The binder covers a patch of helices, strands and loops on a STAS-like domain-containing protein from Pelistega, a surface that mixes hydrophobic side chains with charged and polar ones.

Target sequence: MLFRIIHPYLEQGEQVIVSFEGVDSLPSSFVNTALLPLLHHFSFKTIKESLFFENTNSQINTMIKDRFKSATEKQLIIPVVSEPKQPLA

Starting binder, a nanobody: QVQLQESGGGLVQAGGSLKLSCTASGLISSILVMGWFRQIARKKREFVASINNRGRTLNYLDSVKGRFIISRDDAKNTLYLQMNSLKPEDTAVYYCAAALSSPWDNDEEEYDYWGQGTQVTVSS

Folding the sequences together gives this model.
């Protein structure tokens, strides 16, 4: 459900802070299902400007960073050109 | 451009306290996160603490949690680090840093602007 909580805030250009207080580690499946779907709707640049993580540790940081790096590298290779629609500025 | 200037470093006895300040100037409206790093001798800069542009504390280095408090005063464009219960291993040059995007891994490479550093020395 985290994706559905984050999506409306990012769509409105608002900042979102996700806390991992009391969490020692994240499985890749959590990141893949809860966070990576944001890439279908927003550019990586937009996500980096709006999404913050607090109360993390090195495993959590590495898991999130590695999953987003892998996903963005696949998007550079994938022939599909669908992106979230944004008004021209 | 953004300029950062640290102050408040010095010599203090173990168990003592210091408060560091960092004043930001220039194009500061673009700053998303500010943080403190420290460097011991020739080692890589170590992340200490970070706070976002809404005043929300994001992260602390585990070894300083409960002893250090990051805060900011938006009216003065000043970042603070209150350092309590200081230990000799806290001896380092402390740097103020600013990032224009969210630094997810707290790596120094995620920060875009840096101050000159202020020396903190904790004697036993």

Numbering is sequential along each chain, not by an antibody scheme. Every edit is to the binder, whose binding loops are CDR1, CDR2 and CDR3. All structures and outcomes here are computed predictions, not laboratory measurements.

## Round 1

Problem: What follows from glutamine in place of Ser101 and glutamate in place of Asp105, both in CDR3?

Solution: Predicted binding is about the same, so the starting sequence remains the working design. Gln101 rests against target Lys48, which serine only grazes, and Glu105 preserves aspartate's salt bridge to target Lys65.

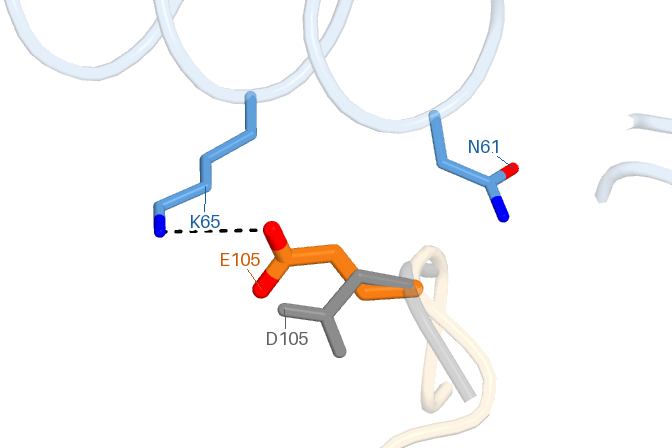
Glutamate (orange) in place of Asp105 (gray), with target Asn61 and Lys65 (blue). In every panel, a dashed line is a polar contact in that particular model; the text follows the consensus of the predictions, so the two can differ.

## Round 2

Problem: How does the design fare with histidine in place of Arg54 in CDR2 and isoleucine in place of Trp104 in CDR3?

Solution: It is a poorer predicted binder. In the working design, Arg54 touches target Gln15, and Trp104 fills a largely hydrophobic target pocket that includes Phe44, Leu51, Phe53, Ile64 and Phe68. Isoleucine may be too small for it, but the variant cannot be placed reliably and either edit could be responsible.

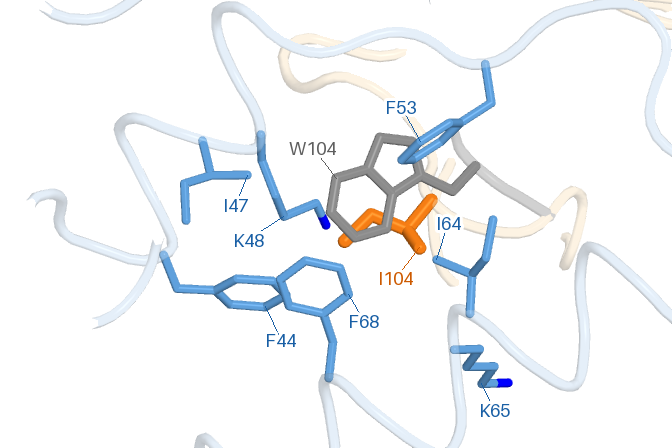
Isoleucine in place of Trp104, with target residues including Phe44, Phe53 and Phe68.

## Round 3

Problem: What about asparagine in place of Arg54 and phenylalanine in place of Trp104?

Solution: This variant is predicted to bind better and becomes the working design. Phe104 keeps most pocket contacts while giving up tryptophan's hydrogen bond to the target's Leu51 backbone. Binder Asn54 and Asn52 both gain hydrogen bonds to target Gln15. The smaller ring may fit more comfortably, though neither edit is tested alone.

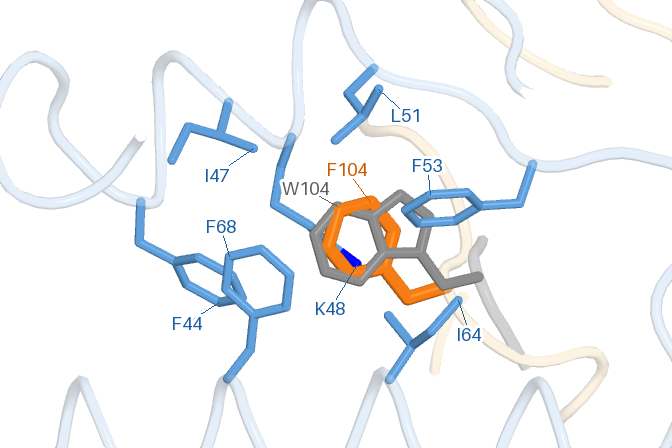
Phenylalanine in place of Trp104, with target residues including Leu51, Phe53 and Ile64.

## Round 4

Problem: What does tyrosine in place of Phe104 do?

Solution: The result is a poorer predicted binder, with no dependable pose. Tyrosine adds only a hydroxyl, which suggests that the hydrophobic pocket accommodates a polar group poorly at the ring's tip.

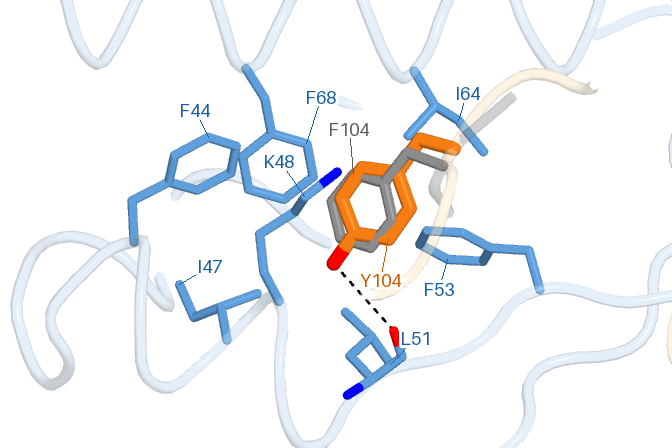
Tyrosine in place of Phe104, with target residues including Phe53, Ile64 and Phe68.

## Round 5

Problem: In CDR2, what is the effect of leucine in place of Asn52?

Solution: It gives a better predicted binder and is carried forward. Leu52 keeps the contact with target Phe52 and adds target Ile17. Hydrophobic packing apparently outweighs the hydrogen bonds to target Gln15 that binder positions 52 and 54 both lose.

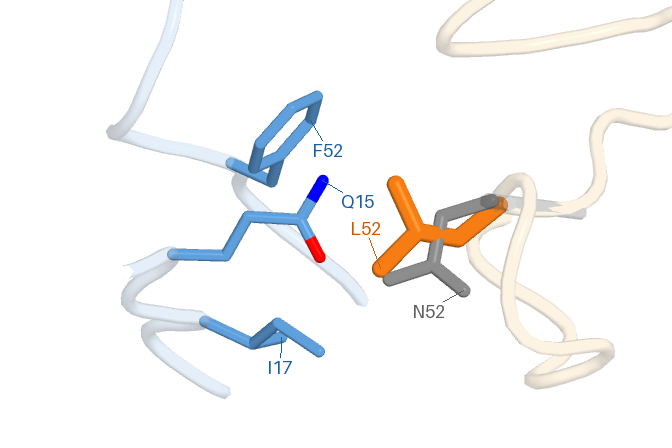
Leucine in place of Asn52, with target Gln15, Ile17 and Phe52.

## Round 6

Problem: What happens with arginine in place of Ser30 in CDR1 and glycine in place of Thr57 in CDR2?

Solution: The design is predicted to bind worse, and neither edit is kept. Position 30 makes no lasting target contact either way. Gly57's backbone hydrogen-bonds to target Glu54, which threonine only brushes, but binder Asn53 loses target Gln15 and binder Leu58 loses target Phe52. These contacts do not single out a cause.

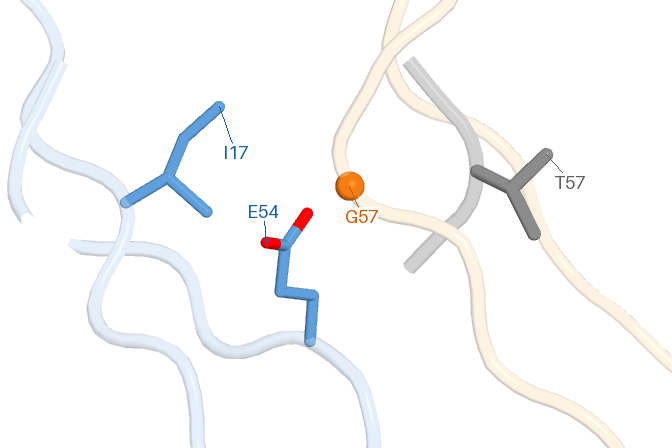
Glycine in place of Thr57, with target Ile17 and Glu54 and the old binder overlaid on the new pose.

## Round 7

Problem: How does glycine in place of Thr57 fare alongside glycine in place of Asp105?

Solution: The pair makes a better predicted binder and joins the working design. Gly57 gains the same bond as in round 6, with the same losses nearby. Two salt bridges also go, from binder Asp105 to target Lys65 and from binder Arg56 to target Glu54. The contacts do not explain the gain; glycine's flexibility may let the loops settle more favorably.

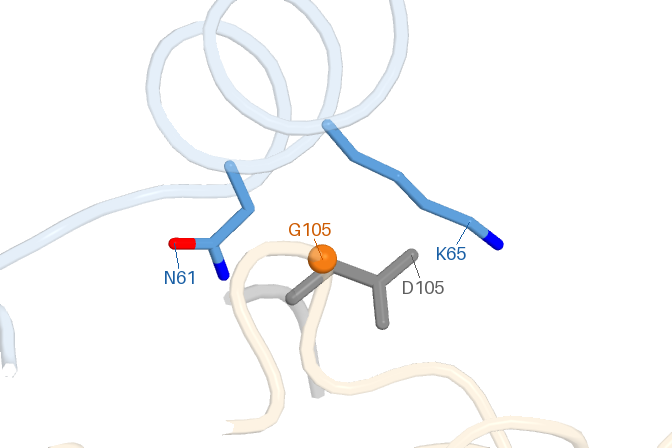
Glycine in place of Asp105, with target Asn61 and Lys65.

## Round 8

Problem: What comes of asparagine in place of Arg56 in CDR2?

Solution: This version is predicted to bind worse. Arginine lies against target Ile17, which the shorter asparagine hardly reaches, so its long side chain probably supplies useful packing even without a salt bridge.

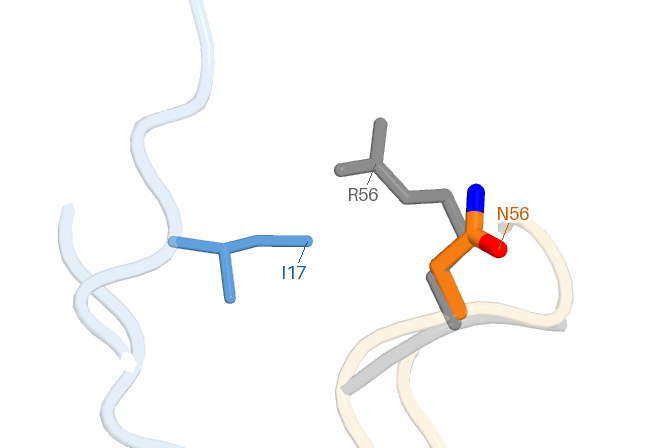
Asparagine in place of Arg56, with target Ile17.

## Round 9

Problem: How does the design respond to glutamine in place of Gly105?

Solution: It becomes a far poorer predicted binder. Glycine skims target Asn61 and Lys65, whereas glutamine skims target Phe53, and neighboring binder Phe104 loses target Ile47 and Leu51. In this design, the added side chain may unseat the ring.

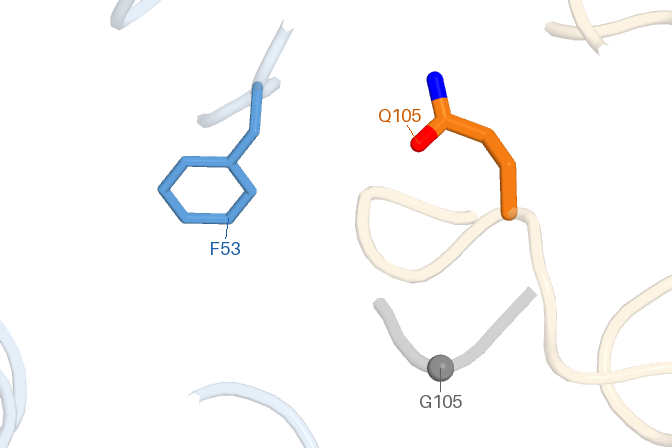
Glutamine in place of Gly105, with target Phe53 and the old binder overlaid on the new pose.

## Round 10

Problem: In CDR3, what do tryptophan in place of Ser101 and valine in place of Ser102 produce?

Solution: The variant is predicted to bind far worse, and its pose is uncertain. Both serines touch target Lys48, and Ser102 hydrogen-bonds to the backbones of target Lys48 and Leu51. Valine lacks serine's hydroxyl and tryptophan adds much bulk; either could disturb this close fit.

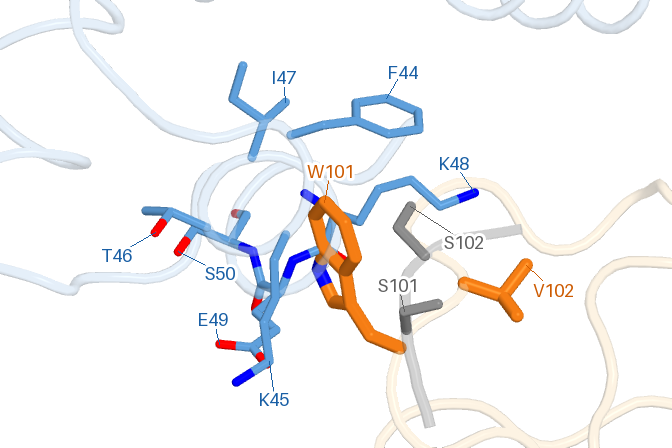
Tryptophan in place of Ser101 and valine in place of Ser102, overlaid on the earlier pose beside target Phe44 through Ser50.

## Round 11

Problem: What is the result of glutamine in place of Phe104?

Solution: A far poorer predicted binder results. Phenylalanine reaches target Ile47, Leu51, Phe53, Ile64 and Phe68, while glutamine meets only target Phe44 and Lys65. Binder Ser102 also loses a hydrogen bond to target Lys48. A polar amide seems ill suited to this pocket.

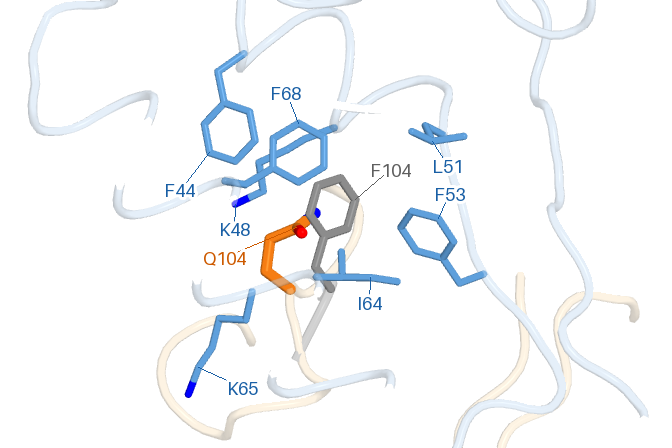
Glutamine in place of Phe104, with target residues including Phe44, Phe53 and Lys65.

## Round 12

Problem: In CDR2, what follows from isoleucine in place of Gly57 and glycine in place of Asn59?

Solution: With both, the design is predicted to bind far worse. Position 57 loses its backbone bond to target Glu54, and Gly59 makes none of asparagine's hydrogen bonds to target Phe53, Asn55 and Thr56. Losing that network is a plausible cause, though the edits' effects cannot be separated.

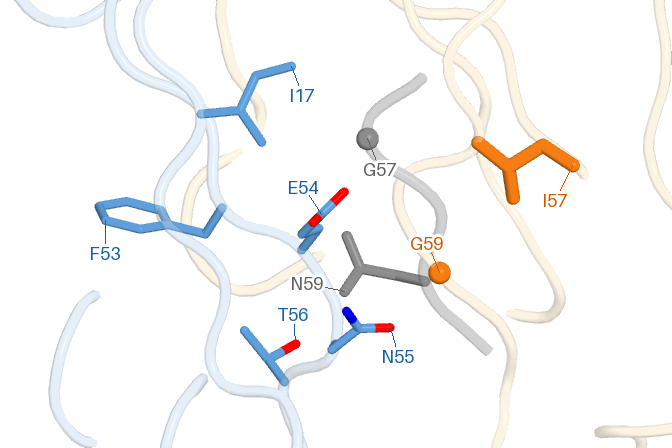
Isoleucine in place of Gly57 and glycine in place of Asn59, with target Ile17 and Phe53 through Thr56.

## Round 13

Problem: What does phenylalanine in place of Leu58 in CDR2 do?

Solution: It yields a far poorer predicted binder. Position 58 keeps its backbone pairing with target Asn55 and gains a backbone bond to target Glu54, while binder Gly57 loses its own. The ring may shift the loop, but this exchange hardly explains so large a drop.

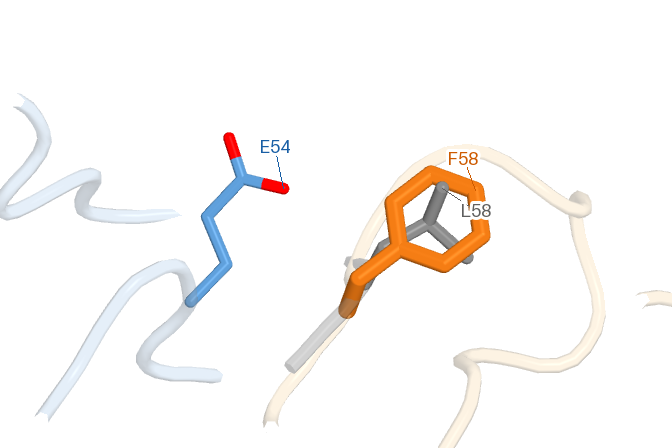
Phenylalanine in place of Leu58, with target Glu54.

## Round 14

Problem: How do lysine in place of Ser101 and tyrosine in place of Glu109 fare in CDR3?

Solution: Predicted binding is essentially unchanged, and the working design stands. Lys101 contacts target Lys48 as serine does, while Tyr109 gives up a salt bridge to target Lys65. That bridge may be dispensable with other acidic binder residues nearby.

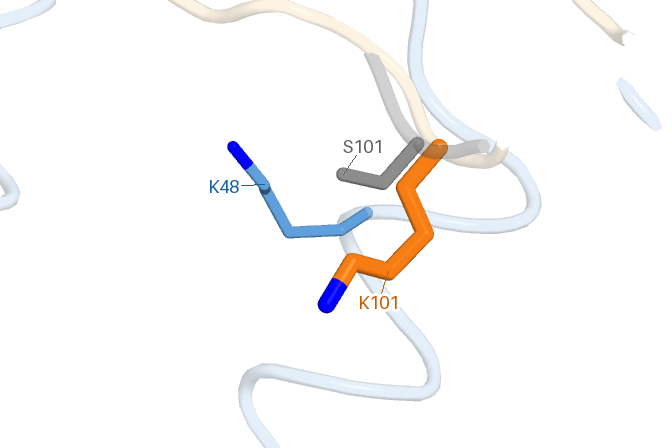
Lysine in place of Ser101, with target Lys48.

## Round 15

Problem: In CDR1, what about arginine in place of Leu32?

Solution: It gives a comparable predicted binder and is not adopted. Arginine keeps the contact with target Phe52 and swaps packing against target Glu49 for a hydrogen bond to its backbone, apparently an even trade.

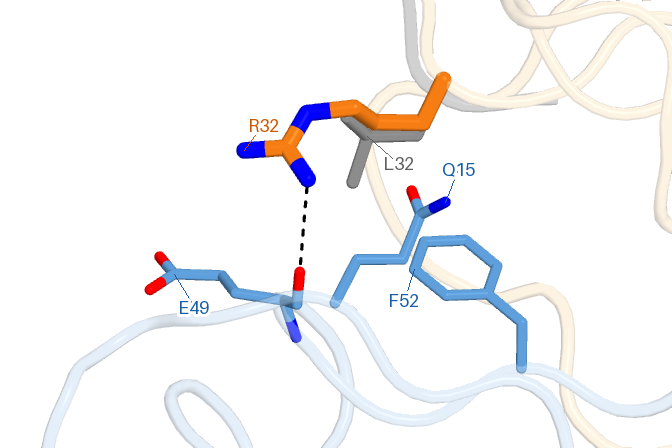
Arginine in place of Leu32, with target Gln15, Glu49 and Phe52.

## Round 16

Problem: What happens with arginine in place of Leu52?

Solution: The design is predicted to bind worse. Arginine still touches target Ile17 and Phe52 and adds a hydrogen bond to target Gln15. Holding a charge against this hydrophobic patch may cost more than the bond returns.

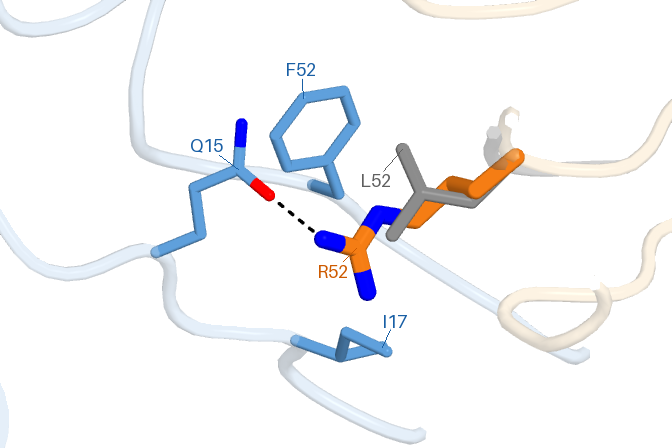
Arginine in place of Leu52, with target Gln15, Ile17 and Phe52.

## Round 17

Problem: What comes of histidine in place of Ser101 and serine in place of Asp107 in CDR3?

Solution: Predicted binding stays about level, so neither edit is kept. His101 still meets target Lys48, though binder Ser102 loses one hydrogen bond to it. Ser107 touches target Lys65 without aspartate's salt bridge, suggesting that this bridge is also dispensable.

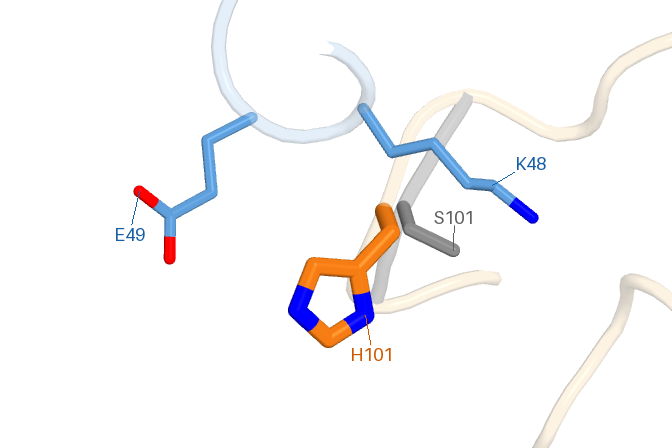
Histidine in place of Ser101, with target Lys48 and Glu49.

## What this target wants

The best design is the one from round 7, a far better predicted binder than the start, with a confidently modelled interface. It carries Leu52, Asn54, Gly57, Phe104 and Gly105.

Final sequence: QVQLQESGGGLVQAGGSLKLSCTASGLISSILVMGWFRQIARKKREFVASILNNGRGLNYLDSVKGRFIISRDDAKNTLYLQMNSLKPEDTAVYYCAAALSSPFGNDEEEYDYWGQGTQVTVSS

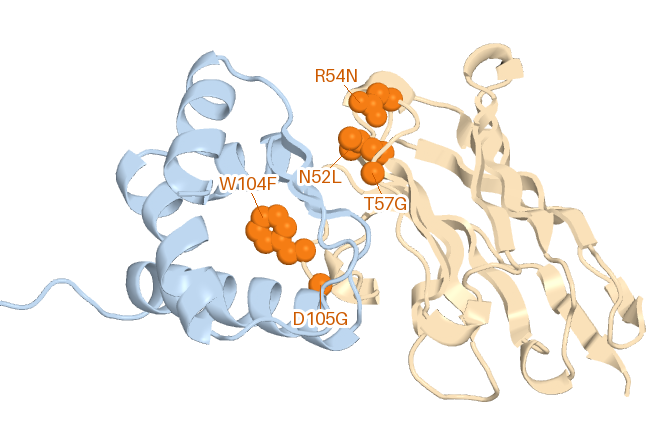
The final complex, with the target pale blue, the binder pale orange and side chains that differ from the start as orange spheres.

In CDR3, the predictions favor phenylalanine at 104 for the target's hydrophobic pocket, with a small hydrogen-bonding serine at 102 and glycine at 105. In CDR2, they favor hydrophobic leucine at 52 against target Ile17 and Phe52, the long arginine at 56, and Gly57, Leu58 and Asn59 hydrogen-bonding along target Phe53 through Thr56. Binder positions 32, 101, 107 and 109 appear more tolerant.

The predictions disfavor tyrosine or glutamine at 104, arginine at 52, asparagine at 56, phenylalanine at 58 and glutamine at 105, as well as the paired edits that remove Ser102 or Asn59. On this surface, well-seated hydrophobic side chains and hydrogen bonds to the target's backbone seem to matter more for predicted binding than any single salt bridge tested.